# Tuning a minibinder against a collagen VI domain

The target is a VWFA domain of the human collagen alpha-5(VI) chain, an extracellular matrix protein. The site spans helices, strands and loops, where the two helices of a 64-residue minibinder meet the domain.

Target sequence: DVIFLCDGSDRVSNSDFVTMTTFLSDLIDNFDIQSQRMKIGMAQFGSNYQSIIELKNSLTKTQWKTQIQNVSKSGGFPRIDFALKKVSNMFNLHAGGRRNAGVPQTLVVITSGDPRYDVADAVKTLKDLGICVLVLGIGDVYKEHLLPITGNSEKIITFQDFDKLKNVDVKKRI

Starting binder: MSDLTRAEIQNMVVRMIIRAMMEQVEEAIRRAREEGDEEERRRKLRRLRARLAFLERELAKNER

A model of the two together, with the target as the first chain:
């Protein structure tokens, strides 16, 4: 069970948000979601939290890609602290989570900035549920500021900007 | 580092996700060995070891 929690705040331009969702769309080609051995969901955060694709959905790969490409940026202030508190609900049984069957549960947070508020309580809840947290930090972020989210620097990858995720036809030939 | 292609970045992210899943299965295997009921322990270990083998194959596909 994998959930992508994506930064949809005003810190992310509309163009960069599309770049991010296009990257995720291509990323899921690497996973076998049709066999149900892996389930992939998505949520975004800004001032509000919005679940977009729940684990219980039996989407084809094409349907998954279509839904993620049609997502509009939520906007507002980046409340990652609030989002981390809410996202655990996407892993529970009625949302399609398979924790009780021994299925790994992984949260991938994609953020464009450091957390502004304390995330410790939310992270403890995720850890107590056995949810592994990974972070992709893009832009003006620092690994040491993202450590409270993952607890392990090896579970953090940072990129200088969203251009690293851009799909440019010329670069595809290389 | 700054010269990574989009494809290399994609592969790095995929590998990180698969490795995180493998870590969780390995921990679950360790906990299952402490199960006192032999039949339940055997069923859990079989299911978990099959899942680990699946993840190892997925990682190998991405490795190149």
């Amino acid at each position: 069970d994998v959930i992508f929690l994506c930064d949809g705040s005003d810190r992310v331009s509309n163009s960069d948000f599309v770049t991010m969702t296009t990257f995720l769309s291509d990323l899921i080609d690497n996973f076998d979601i049709q066999s149900q051995r892996m389930k992939i969901g998505m949520a975004q955060f800004g001032s509000n939290y919005q679940s977009i694709i729940e684990l219980k959905n039996s989407l084809t790969k094409t349907q998954w890609k279509t839904q993620i490409q049609n997502v509009s940026k939520s906007g507002g202030f980046p409340r990652i602290d609030f989002a981390l508190k809410k996202v655990s609900n996407m892993f529970n049984l009625h949302a399609g989570g398979r924790r009780n069957a021994g299925v790994p549960q992984t949260l991938v947070v994609i953020t464009s900035g450091d957390p502004r508020y304390d995330v410790a309580d939310a992270v403890k809840t995720l850890k107590d549920l056995g949810i592994c947290v990974l972070v992709l930090g893009i832009g003006d972020v620092y690994k040491e500021h993202l450590l409270p989210i993952t607890g392990n620097s090896e579970k953090i990858i940072t990129f200088q900007d969203f251009d690293k995720l851009k799909n440019v036809d010329v670069k595809k030939r290389i | 580092m700054s010269d990574l292609t989009r494809a290399e970045i994609q592969n790095m992210v995929v590998r990180m996700i698969i490795r995180a899943m493998m870590e969780q299965v390995e921990e679950a295997i360790r906990r299952a060995r402490e199960e006192g009921d032999e039949e339940e322990r055997r069923r859990k270990l079989r299911r978990l070891r099959a899942r680990l083998a699946f993840l190892e194959r997925e990682l190998a596909k991405n490795e190149r």

All structures and binding outcomes here are predicted by a model, and experiments might tell a different story. Each step makes swaps in the binder and is compared with the parent sequence, meaning the best design so far.

## 1. What happens with Q to L at position 10 and I to V at position 17?

Prediction: The pair is predicted to be harmless, and the parent sequence stays. On the binder's first helix, L10 keeps the target's F23 and L27 and adds D26. The smaller V17 holds the target's F31 and L134 but no longer reaches F4 or V108.

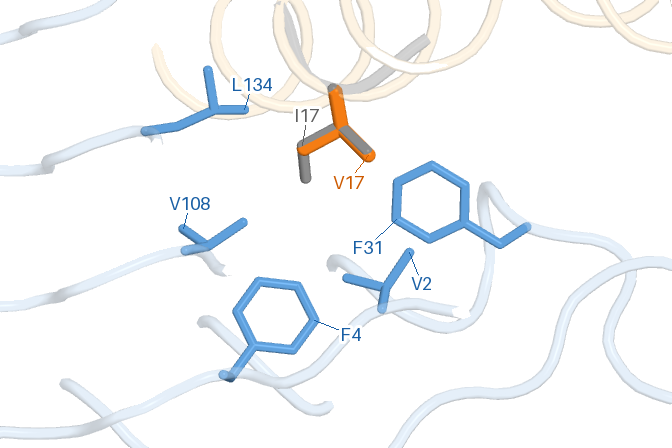
I to V at position 17, with the old side chain gray, the new one orange, and target residues including F4, F31 and L134 blue. Each close-up shows one of several predicted models, with close polar atoms joined by dashes; the text follows the consensus of the predictions, so the two can differ.

## 2. What about R to Y at position 6 and I to L at position 9?

Prediction: Computed binding holds level, so neither swap is kept. Binder Y6 meets the same target residues as arginine, replacing the salt bridge to D26 with a hydrogen bond. L9 stays against the target's F23 and F159 but leaves K164.

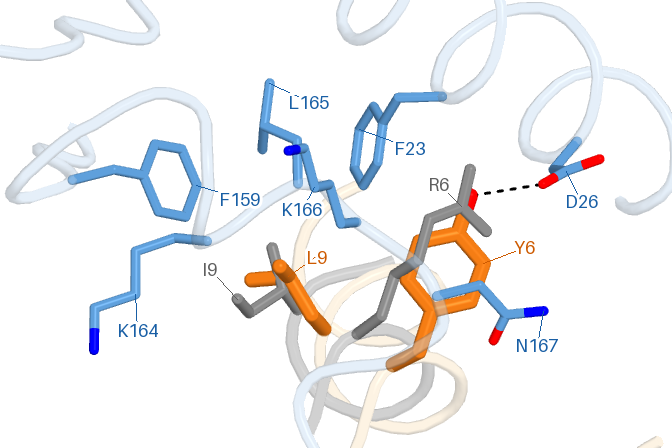
R to Y at position 6 and I to L at position 9, near target F23, D26 and F159.

## 3. How do S to D at position 2 and R to M at position 51 fare?

Prediction: Predicted binding is slightly weaker, and the parent sequence stands. In the binder's opening loop, D2 keeps the backbone hydrogen bond to target K164. On its second helix, M51 still meets target V103 and P104. These retained contacts do not explain the dip, though binder R6 also loses target F23 and L165.

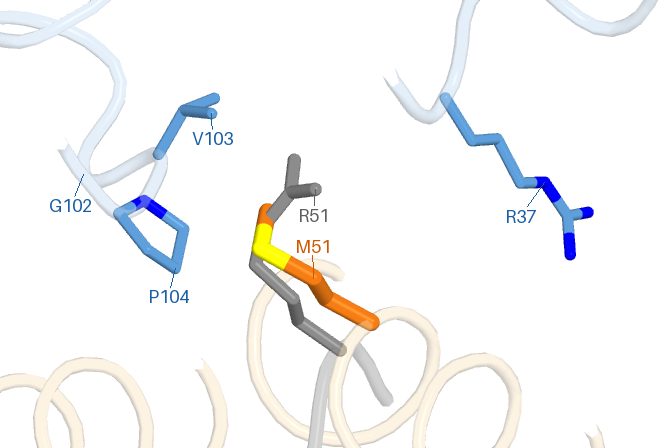
R to M at position 51, near target R37, V103 and P104.

## 4. What if R to Y at position 6 accompanies R to M at position 51?

Prediction: This combination is predicted to be harmless and is not adopted. Binder Y6 again hydrogen-bonds to target D26, while M51 preserves contact with target V103 and P104. Neither arginine's charge appears essential here.

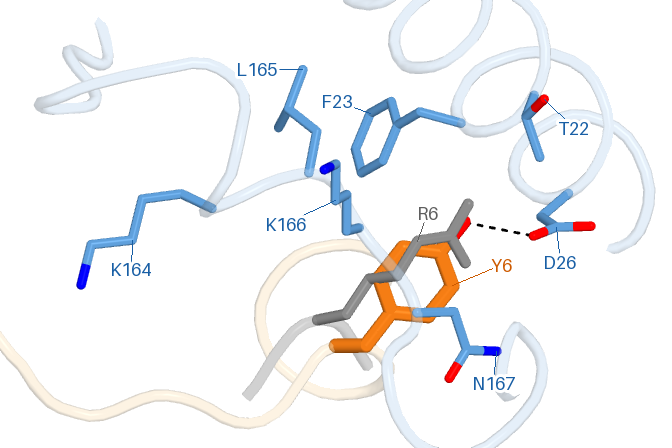
R to Y at position 6, near target F23, D26 and L165.

## 5. What follows from Q to F at position 10 and V to H at position 14?

Prediction: Predicted binding is about the same, leaving the parent sequence in place. The binder's F10 ring extends beyond the target's F23 and L27 to D26 and N30. H14 gives up target N30 but keeps L27 and F31, so contact shifts between neighboring helix turns without evident benefit.

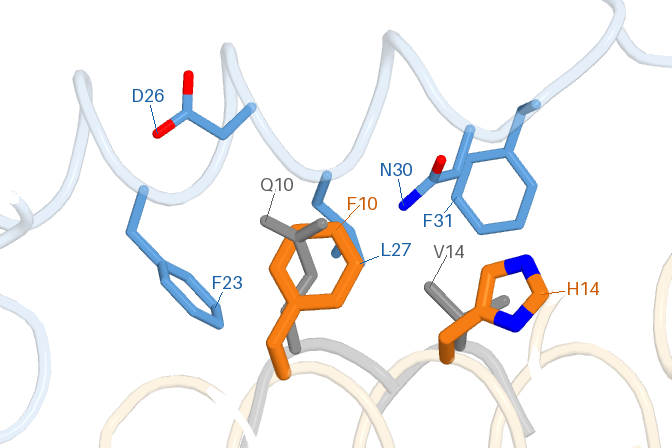
Q to F at position 10 and V to H at position 14, near target F23, L27, N30 and F31.

## 6. How about R to F at position 6 and M to F at position 12?

Prediction: Computed binding hardly moves, and both swaps are dropped. Binder F6 keeps arginine's neighbors without its polar bonds to target D26 and L165, suggesting that bulk can stand in for those bonds. F12 rests against target I157, as methionine does.

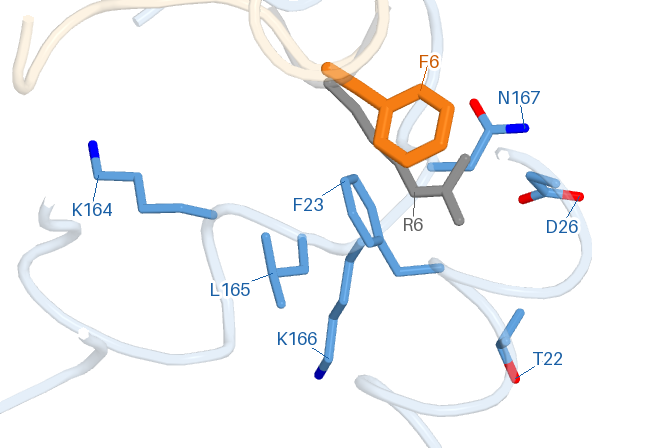
R to F at position 6, near target F23, D26 and L165.

## 7. What do I to Y at position 17 and A to W at position 50 do?

Prediction: The variant is expected to be a comparable binder and is set aside. Binder Y17 keeps target F31 but trades F4, V108 and L134 for V2, M38 and T106. A50 only grazes target R37, and the much larger W50 finds no lasting partner.

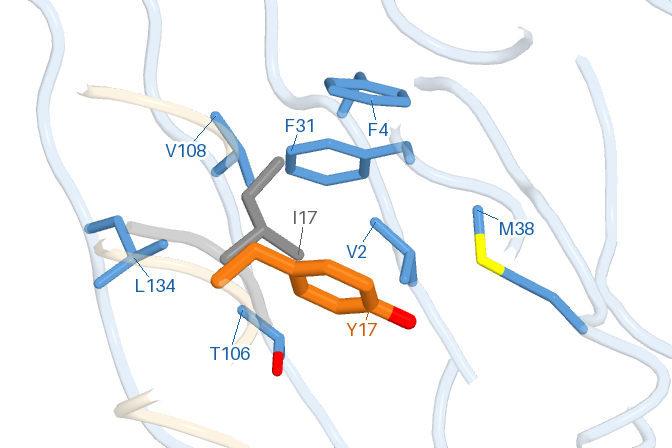
I to Y at position 17, near target V2, F31, M38 and T106.

## 8. What happens with Q to S at position 10 and R to Y at position 57?

Prediction: Together they are predicted to be harmless, and the parent sequence remains. The binder's short S10 only skims target F23 and L27, where glutamine makes fuller contact. Y57 removes a positive charge near target R37 but gains no stable contact. Lost packing and relieved repulsion may cancel, or both may be minor.

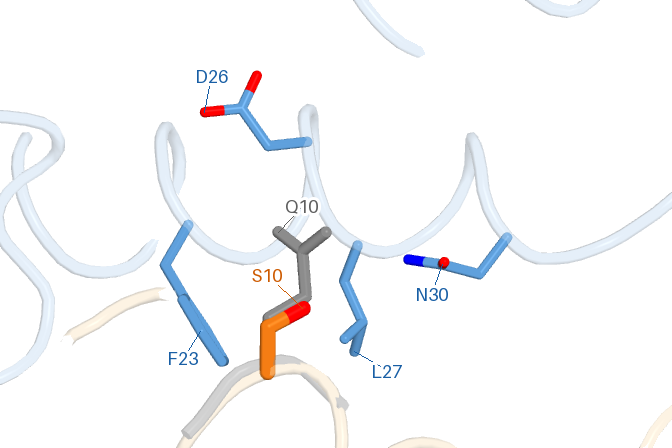
Q to S at position 10, near target F23, L27 and N30.

## 9. How do V to L at position 14 and F to D at position 54 fare?

Prediction: Computed binding goes down slightly, so neither is kept. Binder L14 retains target N30 and F31 but loses L27. D54 replaces an aromatic contact with a salt bridge to target R37. An exposed charge pair may not repay lost packing, although either swap could be responsible.

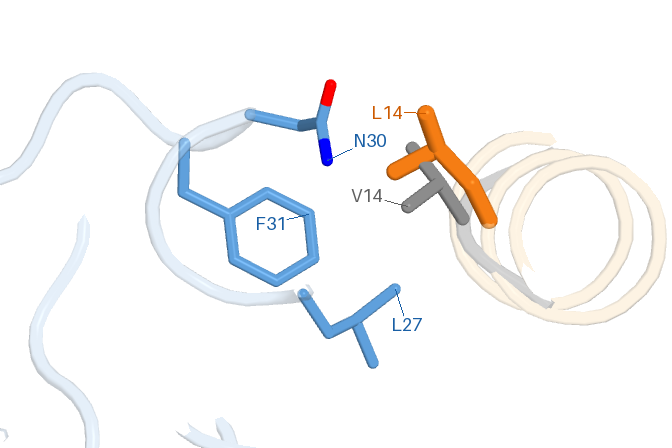
V to L at position 14, near target L27, N30 and F31.

## 10. What about M to W at position 12 and V to N at position 13?

Prediction: The pair is predicted to be harmful and is discarded. Binder W12 spreads from target I157 to L136, K155 and I156. N13 keeps valine's target neighbors, L27 and L136, placing a polar amide against leucines that cannot hydrogen-bond through their side chains. That mismatch is a plausible cost, as is tryptophan's bulk.

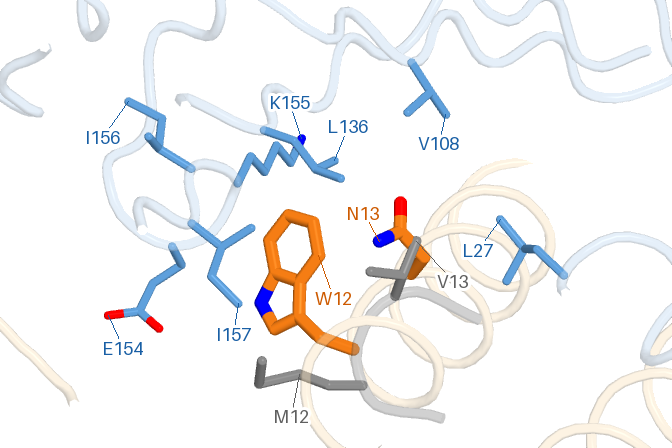
M to W at position 12 and V to N at position 13, near target L27, L136 and I157.

## 11. What follows from D to T at position 3 and Q to M at position 24?

Prediction: Predicted binding is essentially unchanged, and the parent sequence stays. Binder position 3 only brushes target K164 either way. M24 still lies against target P104 and C132 but loses glutamine's hydrogen bonds to Q105 and T106, which appear dispensable here.

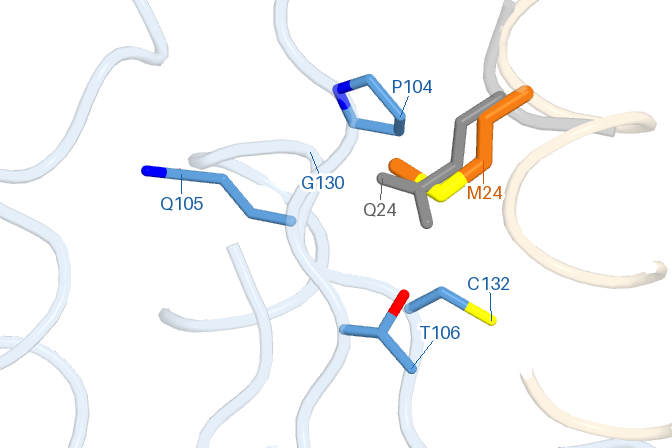
Q to M at position 24, near target P104, Q105, T106 and C132.

## 12. What do R to Y at position 6 and M to F at position 16 do?

Prediction: They are predicted to boost binding slightly, and both enter the parent sequence. Binder Y6 exchanges the salt bridge to target D26 for a hydrogen bond. F16 keeps target L134, K155 and I157 and adds L136 and I156. Its ring may cover these largely hydrophobic strands better, though its effect is not isolated.

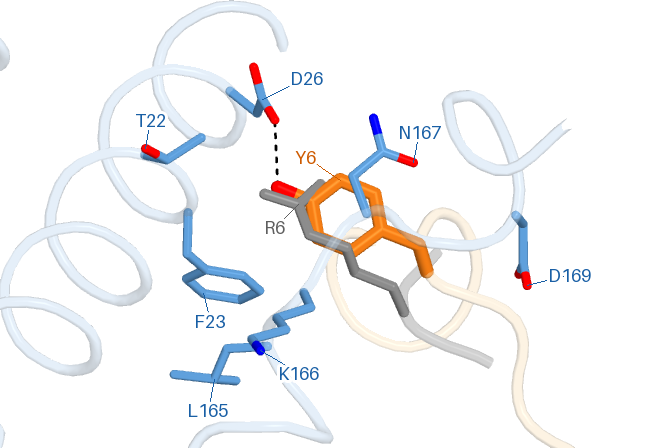
R to Y at position 6, near target F23, D26, K166 and N167.

## 13. How about Y to D at position 6 and R to L at position 47?

Prediction: This variant is expected to be a weaker binder and is not retained. Binder D6 keeps target K166 and N167 but loses F23, D26 and L165. Aspartate is probably too short to fill this space, and its charge may repel D26. L47 also makes less contact with target A101 than arginine does.

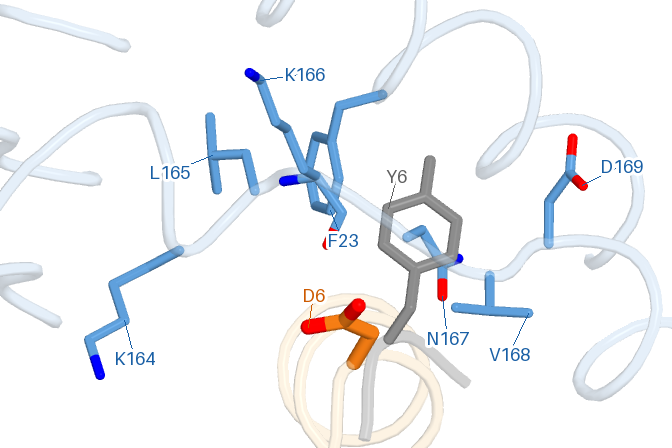
Y to D at position 6, near target F23, L165, K166 and N167.

## 14. What happens with Q to L at position 10 and M to Q at position 21?

Prediction: Computed binding goes up slightly, giving a new parent sequence. Binder L10 loses hydrogen bonds to the target backbone but keeps contact with F23, D26 and L27, a partly greasy surface that may suit leucine. Q21 keeps target P104 and releases M38. The contacts alone do not explain the gain.

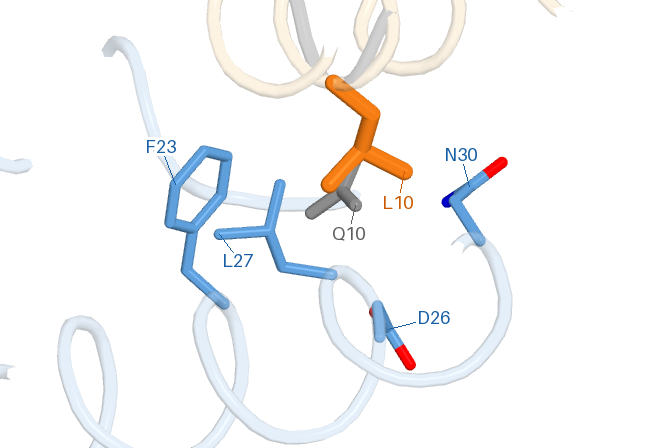
Q to L at position 10, near target F23, D26 and L27.

## 15. What if I to L at position 18 accompanies R to M at position 51?

Prediction: The swaps are predicted to be harmless but are not carried forward. Binder L18 meets target F31, as isoleucine does. M51 keeps target V103 and P104, shedding both a hydrogen bond to the R37 backbone and a like charge near R98, changes that may offset each other.

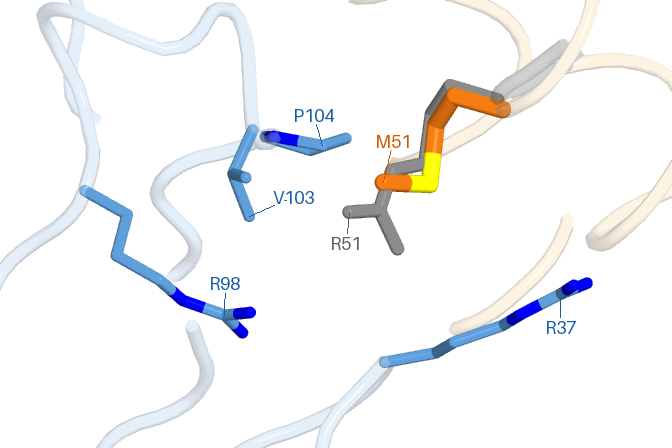
R to M at position 51, near target R37, R98, V103 and P104.

## 16. How do F to L at position 16 and F to Y at position 54 fare?

Prediction: Computed binding stays about level, and the parent sequence holds. Binder L16 keeps target L134 and I157 but loses L136, K155 and I156, while Y54 keeps target R37 and loses M38. Elsewhere, binder V13 and Q21 pick up target L136 and M38 respectively, perhaps compensating.

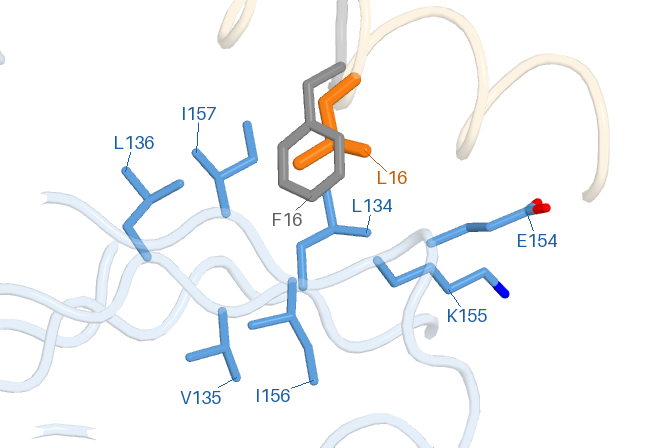
F to L at position 16, near target L134, L136 and I157.

## 17. What about V to S at position 14 and E to S at position 23?

Prediction: Predicted binding is stronger, and both swaps join the parent sequence. Binder S14 leaves target L27, keeps F31 and gains a hydrogen bond to N30, as do binder N11 and the L10 backbone. E23 has only marginal contact with target K155, and S23 has no consistent partner. The network around N30 is a plausible explanation, but the serines are not tested separately.

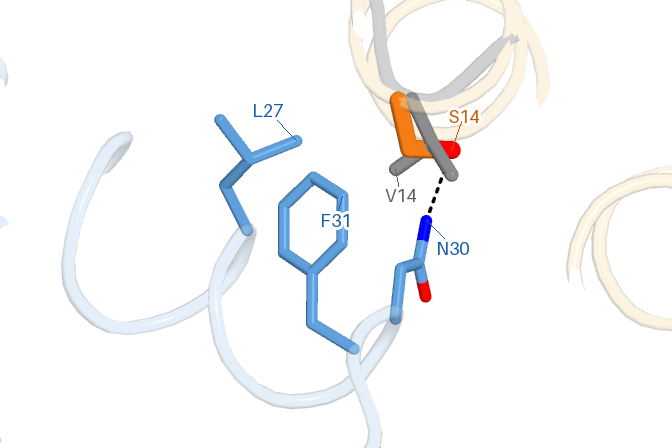
V to S at position 14, near target L27, N30 and F31.

## 18. What do M to Y at position 1 and Q to K at position 21 do?

Prediction: The pair is predicted to diminish binding and is dropped. Binder position 1 has no persistent contact either way. K21 adds target V2 and M38 and hydrogen-bonds to the backbones of D1 and P104, while binder L10 loses its bond to target N30. Partly burying lysine's charge might cost more than the new contacts return.

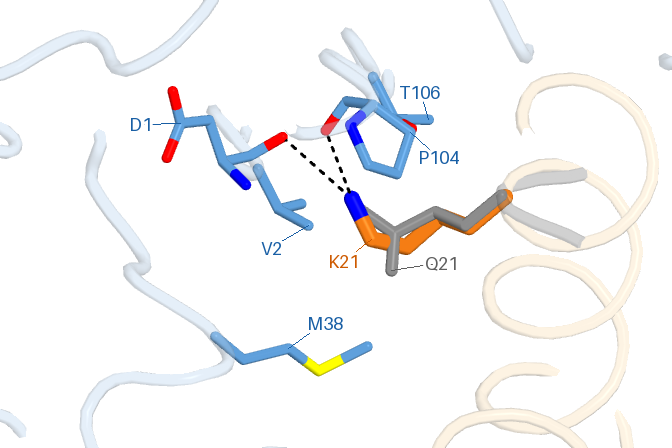
Q to K at position 21, near target D1, V2, M38 and P104.

## 19. What follows from Q to M at position 21 and R to M at position 51?

Prediction: Computed binding goes down, so the parent sequence stands. Binder M21 adds target V2 and M38 to P104. M51 loses target V103 and the bond to the R37 backbone, along with the like charge near R98. Earlier pairs containing M51 cost little or nothing, which hints at position 21, but M51 keeps V103 in those, so the cause remains open.

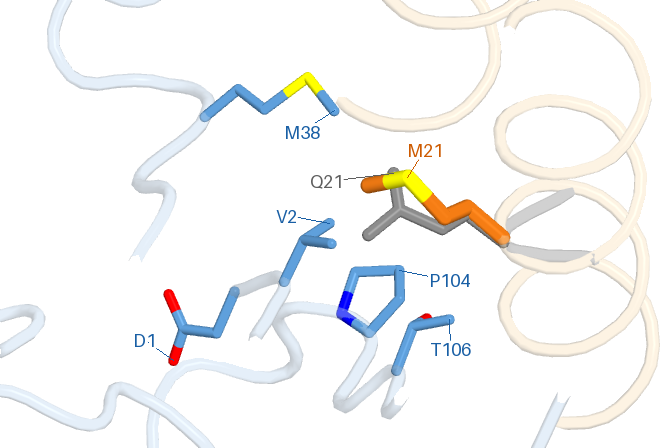
Q to M at position 21, near target V2, M38 and P104.

## What does this target want from a binder?

The best design comes from step 17 and carries Y6, L10, S14, F16, Q21 and S23. Its predicted binding is far stronger than the starting design's, with moderate confidence in the modelled interface.

Final binder: MSDLTYAEILNMVSRFIIRAQMSQVEEAIRRAREEGDEEERRRKLRRLRARLAFLERELAKNER

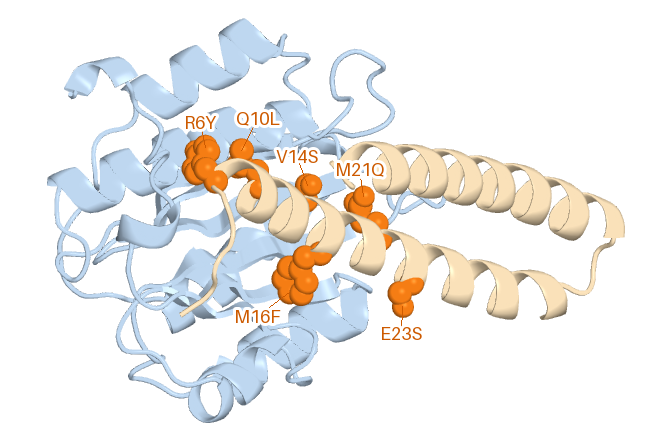
The whole final complex, with the target pale blue, the binder pale orange and side chains that differ from the start as orange spheres.

The predictions favor a first helix with a mostly hydrophobic face. Binder I9, L10 and V13 cover the area around target F23 and L27. M12, F16 and A20 meet the target strands bearing L134 and I157, while binder I17 and I18 lie against target F31. Position 6 suits a large side chain, with R, Y and F all accommodated, and positions 10 and 17 accept varied sizes.

Beside that face, the favored designs carry neutral polar residues: serine at 14, which joins binder N11 in hydrogen-bonding to target N30, and glutamine at 21 beside target P104. The second helix adds R51 against target V103 and P104, and an aromatic residue at 54 against target R37.

The predictions disfavor designs with aspartate at 6 or 54, leucine at 14, tryptophan at 12 combined with asparagine at 13, or lysine or methionine replacing glutamine at 21. Because the swaps come in pairs, each single-position preference is an inference, and extra contacts alone do not assure stronger predicted binding.